# Nanobody designs against a bacterial RidA family protein

Target, a bacterial RidA family protein: MARQNISSGGRFEPVFGYSRAVRVGNQVFVSGTTARDPHLDGTDAYQQAKAVLDIINAVLAEAGSSPAAVVRTVTYVTDIGDAELVAKAHSEVFGDVLPAATMVEVSGLMDPRMKVEIEAHAVEE

Starting nanobody, numbered sequentially like the target and not by an antibody scheme: QVQLQESGGGLVQAGGSLRLSCAASERLRYAGVFGWFRQGPGKEREFAAAILRIGGITYYADSVKGRFTISRDNDKNTVYLQMNSLKPDDTAVYYCAAMFNPFYGNEDDEDDYDYWGQGTQVTVSS

All structures and outcomes here were computed, not measured, and real binding may differ.

## Around the target's Arg11 and Arg20

Carrying Tyr30→Phe + Leu52→Phe + Tyr104→Phe in round 1, the binder was predicted to bind worse than the starting design. In CDR1, Tyr30 had made no steady contact, while Leu52 in CDR2 had rested against target Phe12 and Val15. Tyr104 in CDR3 had lain along target Arg20 and Arg36, hydrogen-bonding to Arg20. The variant could not be placed reliably. Losing the hydroxyl at 104 or adding bulk at 52 may have hurt, but the swaps were not separated.

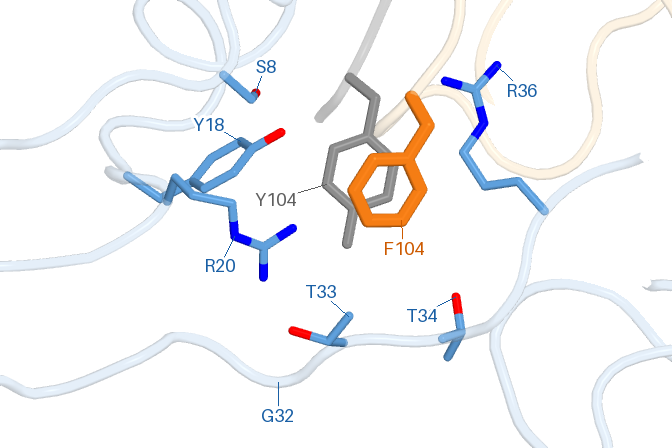
Tyr104→Phe near target Tyr18, Arg20 and Arg36, with the old side chain gray, the new one orange and target residues blue. Throughout, dashed lines are the polar contacts of just the one model drawn; a bond that most other predictions lack is treated as absent in the text.

In round 2, the Glu107→Arg variant's predicted affinity decreased. Glu107, in CDR3, had touched target Arg11 and Phe12 and formed a salt bridge with Arg11. No dependable complex emerged for the variant, plausibly because a long, positive side chain now faced another arginine.

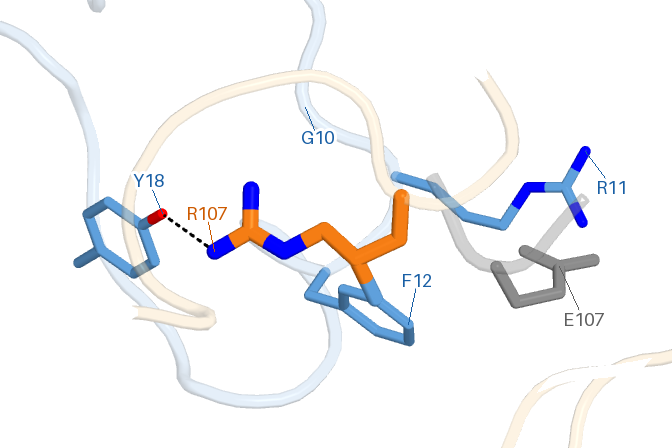
Glu107→Arg beside target Arg11 and Phe12.

The binder with Asn101→Asp + Glu107→Pro, both in CDR3, roughly matched the starting design in round 3's prediction and was not kept. Asn101 had leaned on target Met110, and aspartate reached Met114 too. Proline gave up the salt bridge but stayed against target Arg11 and Phe12. Either that bridge mattered little or the swaps offset each other.

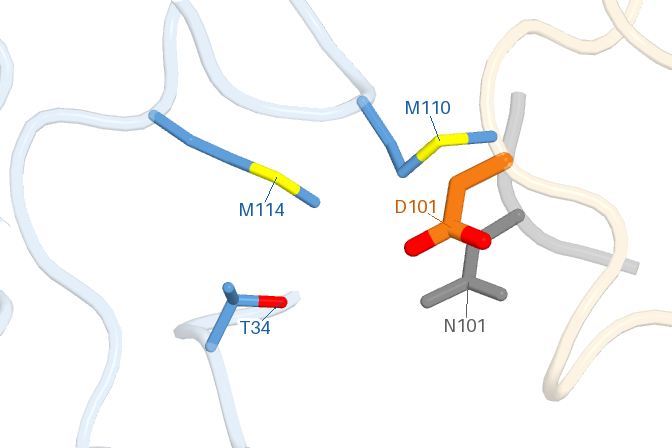
Asn101→Asp near target Thr34, Met110 and Met114.

Carrying Met99→Gln + Asn101→Thr + Gly105→Val in round 4, the binder was expected to bind worse than the starting design. In CDR3, Met99 had touched target Phe12, Asn101 had touched target Met110, and Gly105 had made a backbone-to-backbone hydrogen bond with target Arg11. The variant's position was uncertain. A branched valine could have disturbed that close backbone approach, though either other swap might have been responsible.

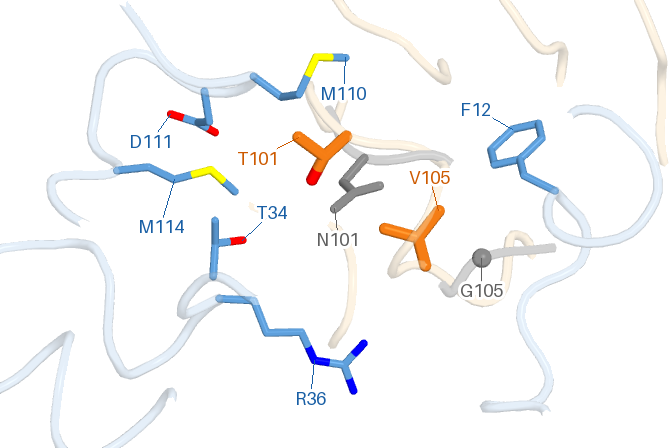
Asn101→Thr + Gly105→Val with target Phe12, Arg36 and Met110.

In round 5, the Tyr104→Asp + Asp114→Ser variant's predicted affinity increased greatly, making it the best design so far. Where tyrosine had offered packing and a hydrogen bond to target Arg20, Asp104 formed salt bridges with target Arg20 and Arg36 and hydrogen bonds with Ser8 and Tyr18. These apparently outweighed the like charge of target Glu13 nearby. Further along CDR3, Asp114 had sat close to the target's equally negative Asp37, whereas serine hydrogen-bonded to target Asp37 and Arg113. Both swaps improved the charge match, and their shares of the gain are unknown.

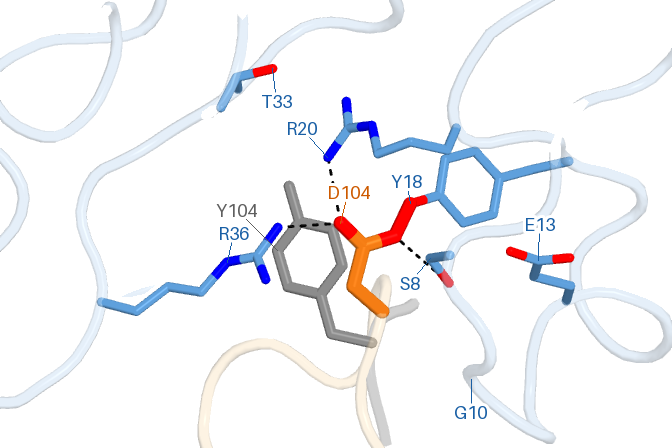
Tyr104→Asp among target Ser8, Glu13, Tyr18, Arg20 and Arg36.

## Along the target's Met110 to Met114

The binder with Tyr59→Asp + Asn101→Ser + Phe103→Tyr was predicted in round 6 to underperform the best design so far by a wide margin. Position 59 in CDR2 traded its packing on target Phe12 for a salt bridge with Arg11. The shorter Ser101 kept target Met110 but lost Met114, while Tyr103 in CDR3 retained phenylalanine's contacts with target Phe16 and Tyr18. Binder Met99 also left target Phe12, and binder Asp104 left target Ser8. The new contacts probably could not repay the lost packing.

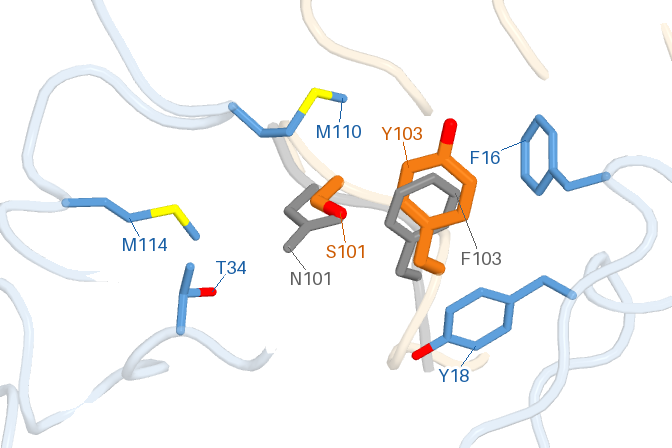
Phe103→Tyr + Asn101→Ser near target Phe16, Tyr18, Met110 and Met114.

Carrying Phe100→Leu in round 7, the binder was predicted to bind better, and it became the best design so far. This CDR3 position had covered target Asp111 and Pro112, and leucine touched only Asp111. The gains lay elsewhere: binder Phe103 picked up target Met110 and a backbone hydrogen bond to Arg36. Binder Asp104 added a backbone hydrogen bond to target Tyr18 while losing its salt bridge with Arg36. The smaller side chain may have let the loop settle more closely.

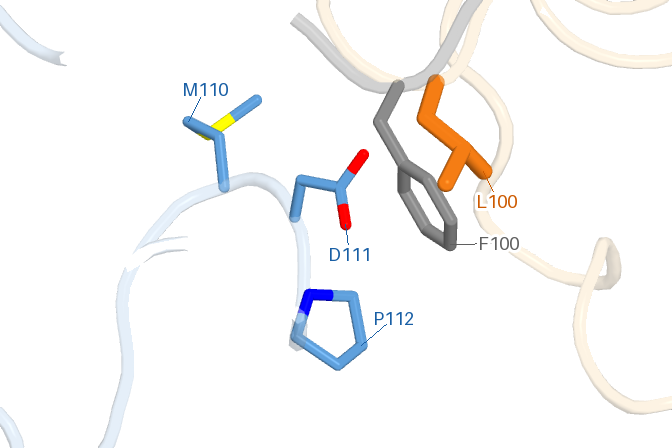
Phe100→Leu beside target Met110, Asp111 and Pro112.

In round 8, the Leu100→Val + Asn101→His + Tyr115→Phe variant's computed affinity fell far below that of the best design so far. Val100 still touched target Asp111, and His101 still met target Met110 and Met114. Position 115 in CDR3 merely grazed target Asp111 instead of Arg113. Binder Asp104 regained its bridge to target Arg36, while binder Asn106 lost its packing and Asp108 its salt bridge with target Arg11. These modest shifts do not readily explain so large a drop.

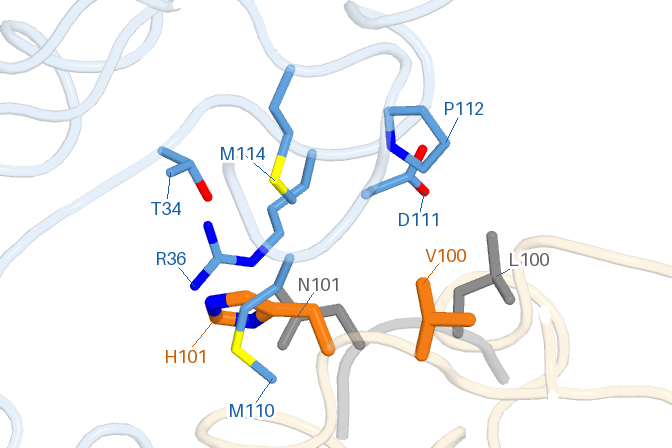
Asn101→His + Leu100→Val near target Met110, Asp111, Pro112 and Met114.

## The target's Arg11–Phe12 loop

The binder with Gly105→Asp + Asp108→Leu was predicted in round 9 to fall well short of the best design so far. Gly105 had paired its backbone with that of target Arg11, and Asp108 in CDR3 had formed a salt bridge with the same residue. No convincing arrangement was found for the variant. Aspartate may have crowded the backbone pairing, and leucine could not supply the charge.

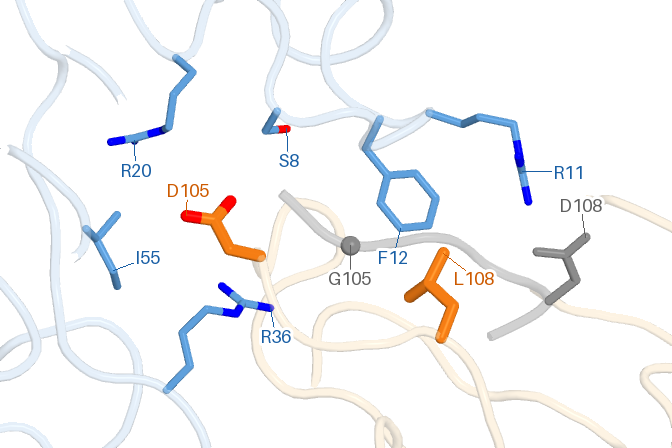
Gly105→Asp + Asp108→Leu, laid onto the earlier design's pose, with target Arg11, Phe12 and Arg20.

Carrying Asn101→Leu + Gly105→Ile in round 10, the binder was expected to bind far worse than the best design so far. The contacts of Asn101 with target Met110 and Met114, and of Gly105 with target Arg11, gave way to an unresolved complex. Isoleucine, like valine, branches next to the backbone and may not have fitted at 105, although position 101 changed both times too.

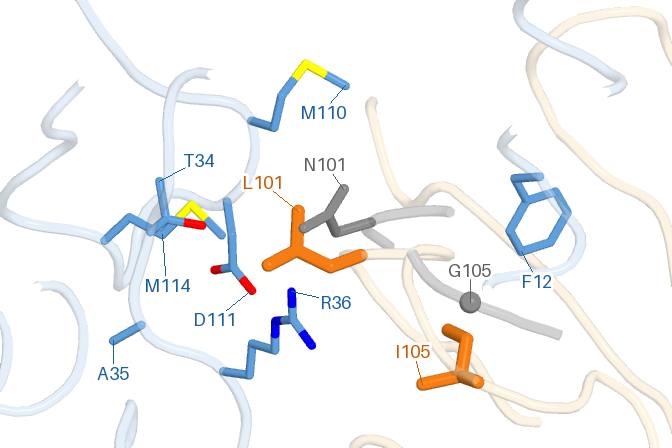
Asn101→Leu + Gly105→Ile with target Phe12, Arg36, Met110 and Met114.

In round 11, the Glu107→Pro variant's predicted affinity was about maintained, and the best design so far stayed in place. Proline lay against target Arg11 and Phe12, while the salt bridges from both binder Glu107 and Asp108 to target Arg11 disappeared. Those bridges therefore seemed dispensable, at least with a compact residue packing there.

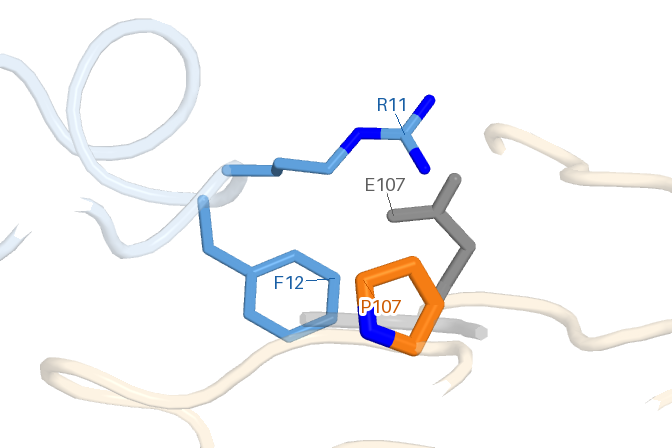
Glu107→Pro against target Arg11 and Phe12.

## Across the target's Phe12, Tyr18 and Met110

The binder with Phe103→Tyr about matched the best design so far in round 12's prediction and was not carried forward. Tyrosine kept the same packing on target Phe16, Tyr18 and Met110 and the backbone hydrogen bond to Arg36, and its hydroxyl found no partner. This suggested that round 6's loss had come from the swaps at 59 or 101.

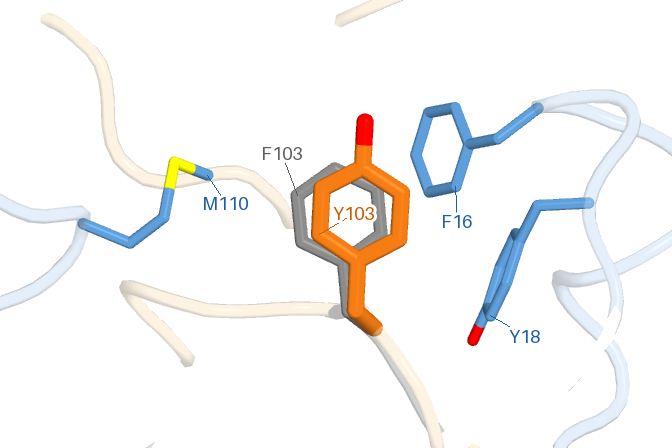
Phe103→Tyr among target Phe16, Tyr18 and Met110.

Carrying Tyr59→Thr + Asn101→Arg in round 13, the binder was predicted to bind much worse than the best design so far. Tyr59 had rested on target Phe12, and Asn101 on target Met110 and Met114, but the variant had no trustworthy placement. Threonine probably covered Phe12 poorly, and arginine may have brought unwelcome bulk and charge near target Arg36.

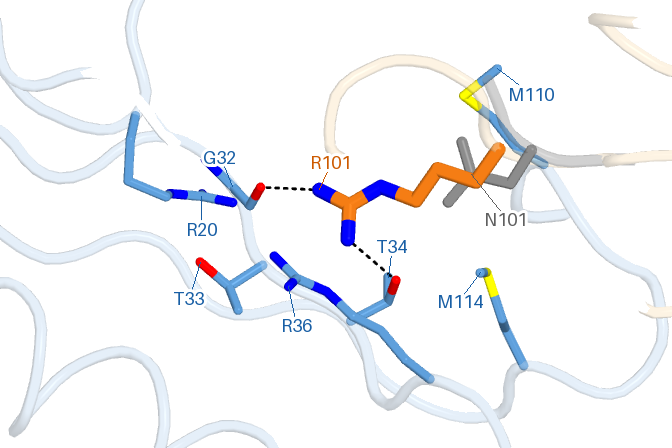
Asn101→Arg near target Arg20, Arg36, Met110 and Met114.

In round 14, the Glu107→Tyr variant's modelled affinity decreased sharply relative to the best design so far. Tyrosine replaced the salt bridge to target Arg11 with a hydrogen bond and lay against Arg11 and Phe12. Meanwhile, binder Leu52 and Ile57 in CDR2 came away from target Val15. Since proline had managed without the bridge, the likelier cause was the large ring shifting the binder.

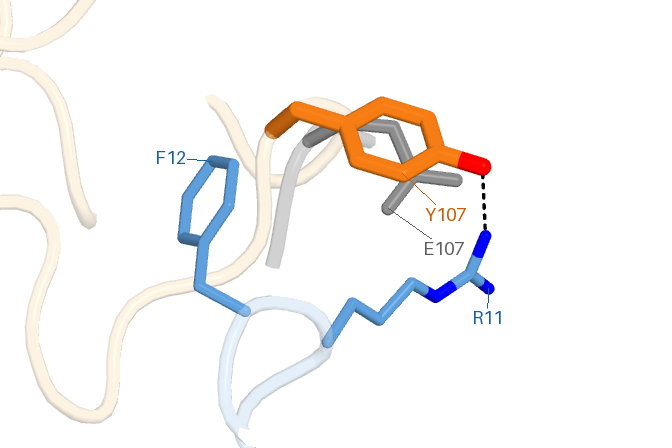
Glu107→Tyr beside target Arg11 and Phe12.

The binder with Tyr59→Leu + Asp112→Glu + Tyr115→Phe was predicted in round 15 to trail the best design so far badly. In CDR3, Asp112 and Tyr115 had only brushed target Arg36 and Arg113, respectively, whereas Tyr59 had packed against target Phe12. The variant could not be docked with confidence. Losing the ring at 59 was the natural suspect, though Tyr115→Phe had also been part of round 8's drop.

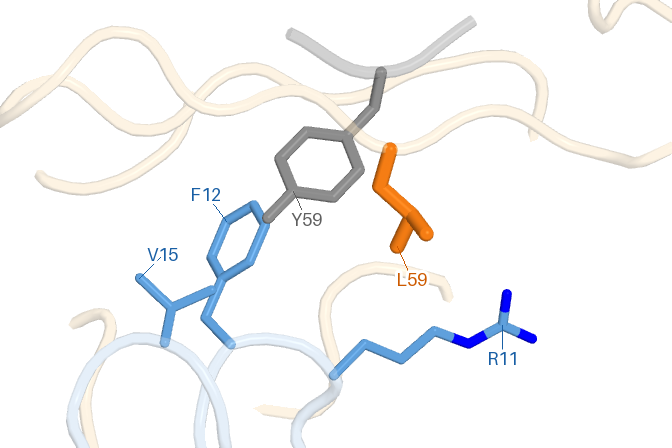
Tyr59→Leu near target Arg11, Phe12 and Val15.

Carrying Asn101→Asp + Phe103→Arg + Gly105→Ala in round 16, the binder was predicted to bind better and became the best design so far. Asp101 kept target Met110 and Met114 and added a salt bridge with Arg36. Arg103 gave up target Phe16 but retained Tyr18, Met110 and the backbone hydrogen bond to Arg36, and formed a salt bridge with target Glu117. It also lay near the like charge of target Arg36, which binder Asp101 may have offset. Ala105 preserved the backbone bond to target Arg11 and added contact with Phe12, while binder Met99 left that ring. No swap could be credited alone.

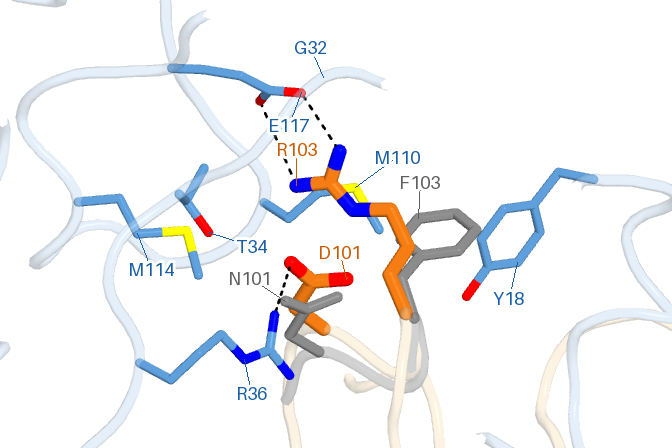
Phe103→Arg + Asn101→Asp among target Tyr18, Arg36, Met110, Met114 and Glu117.

## What the target wants from a binder

The best design overall combined Phe100→Leu + Asn101→Asp + Phe103→Arg + Tyr104→Asp + Gly105→Ala + Asp114→Ser, all in CDR3. It had a confidently modelled interface and was predicted to bind far better than the start.

Its sequence: QVQLQESGGGLVQAGGSLRLSCAASERLRYAGVFGWFRQGPGKEREFAAAILRIGGITYYADSVKGRFTISRDNDKNTVYLQMNSLKPDDTAVYYCAAMLDPRDANEDDEDDYSYWGQGTQVTVSS

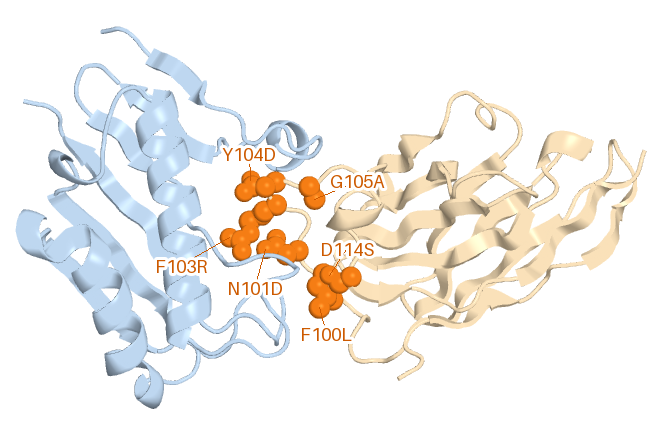
The whole final complex, with the target pale blue, the binder pale orange and side chains that differ from the start as orange spheres.

The predictions favored a CDR3 matched to the target's charges. That meant aspartate at binder 104 facing target Arg20, Ser8 and Tyr18, aspartate at 101 beside target Arg36, and arginine at 103 reaching target Glu117. Neutral serine suited binder 114, next to target Asp37. These choices were supported as combinations, and only leucine at 100, against target Asp111, improved the prediction alone.

The predictions also favored keeping the target's Phe12, Val15 and Phe16 covered, a job shared by binder Val33, Leu52, Ile54, Ile57, Tyr59 and Pro102. Binder 105 seemed to need glycine or alanine for its backbone bond to target Arg11, and 107 accepted glutamate or proline.

The clearest swaps to avoid were arginine and tyrosine at binder 107, each predicted to weaken binding by itself. Replacing Tyr59, going larger than alanine at 105, or putting anything tried other than asparagine or aspartate at 101 always accompanied a predicted loss, though always alongside other swaps.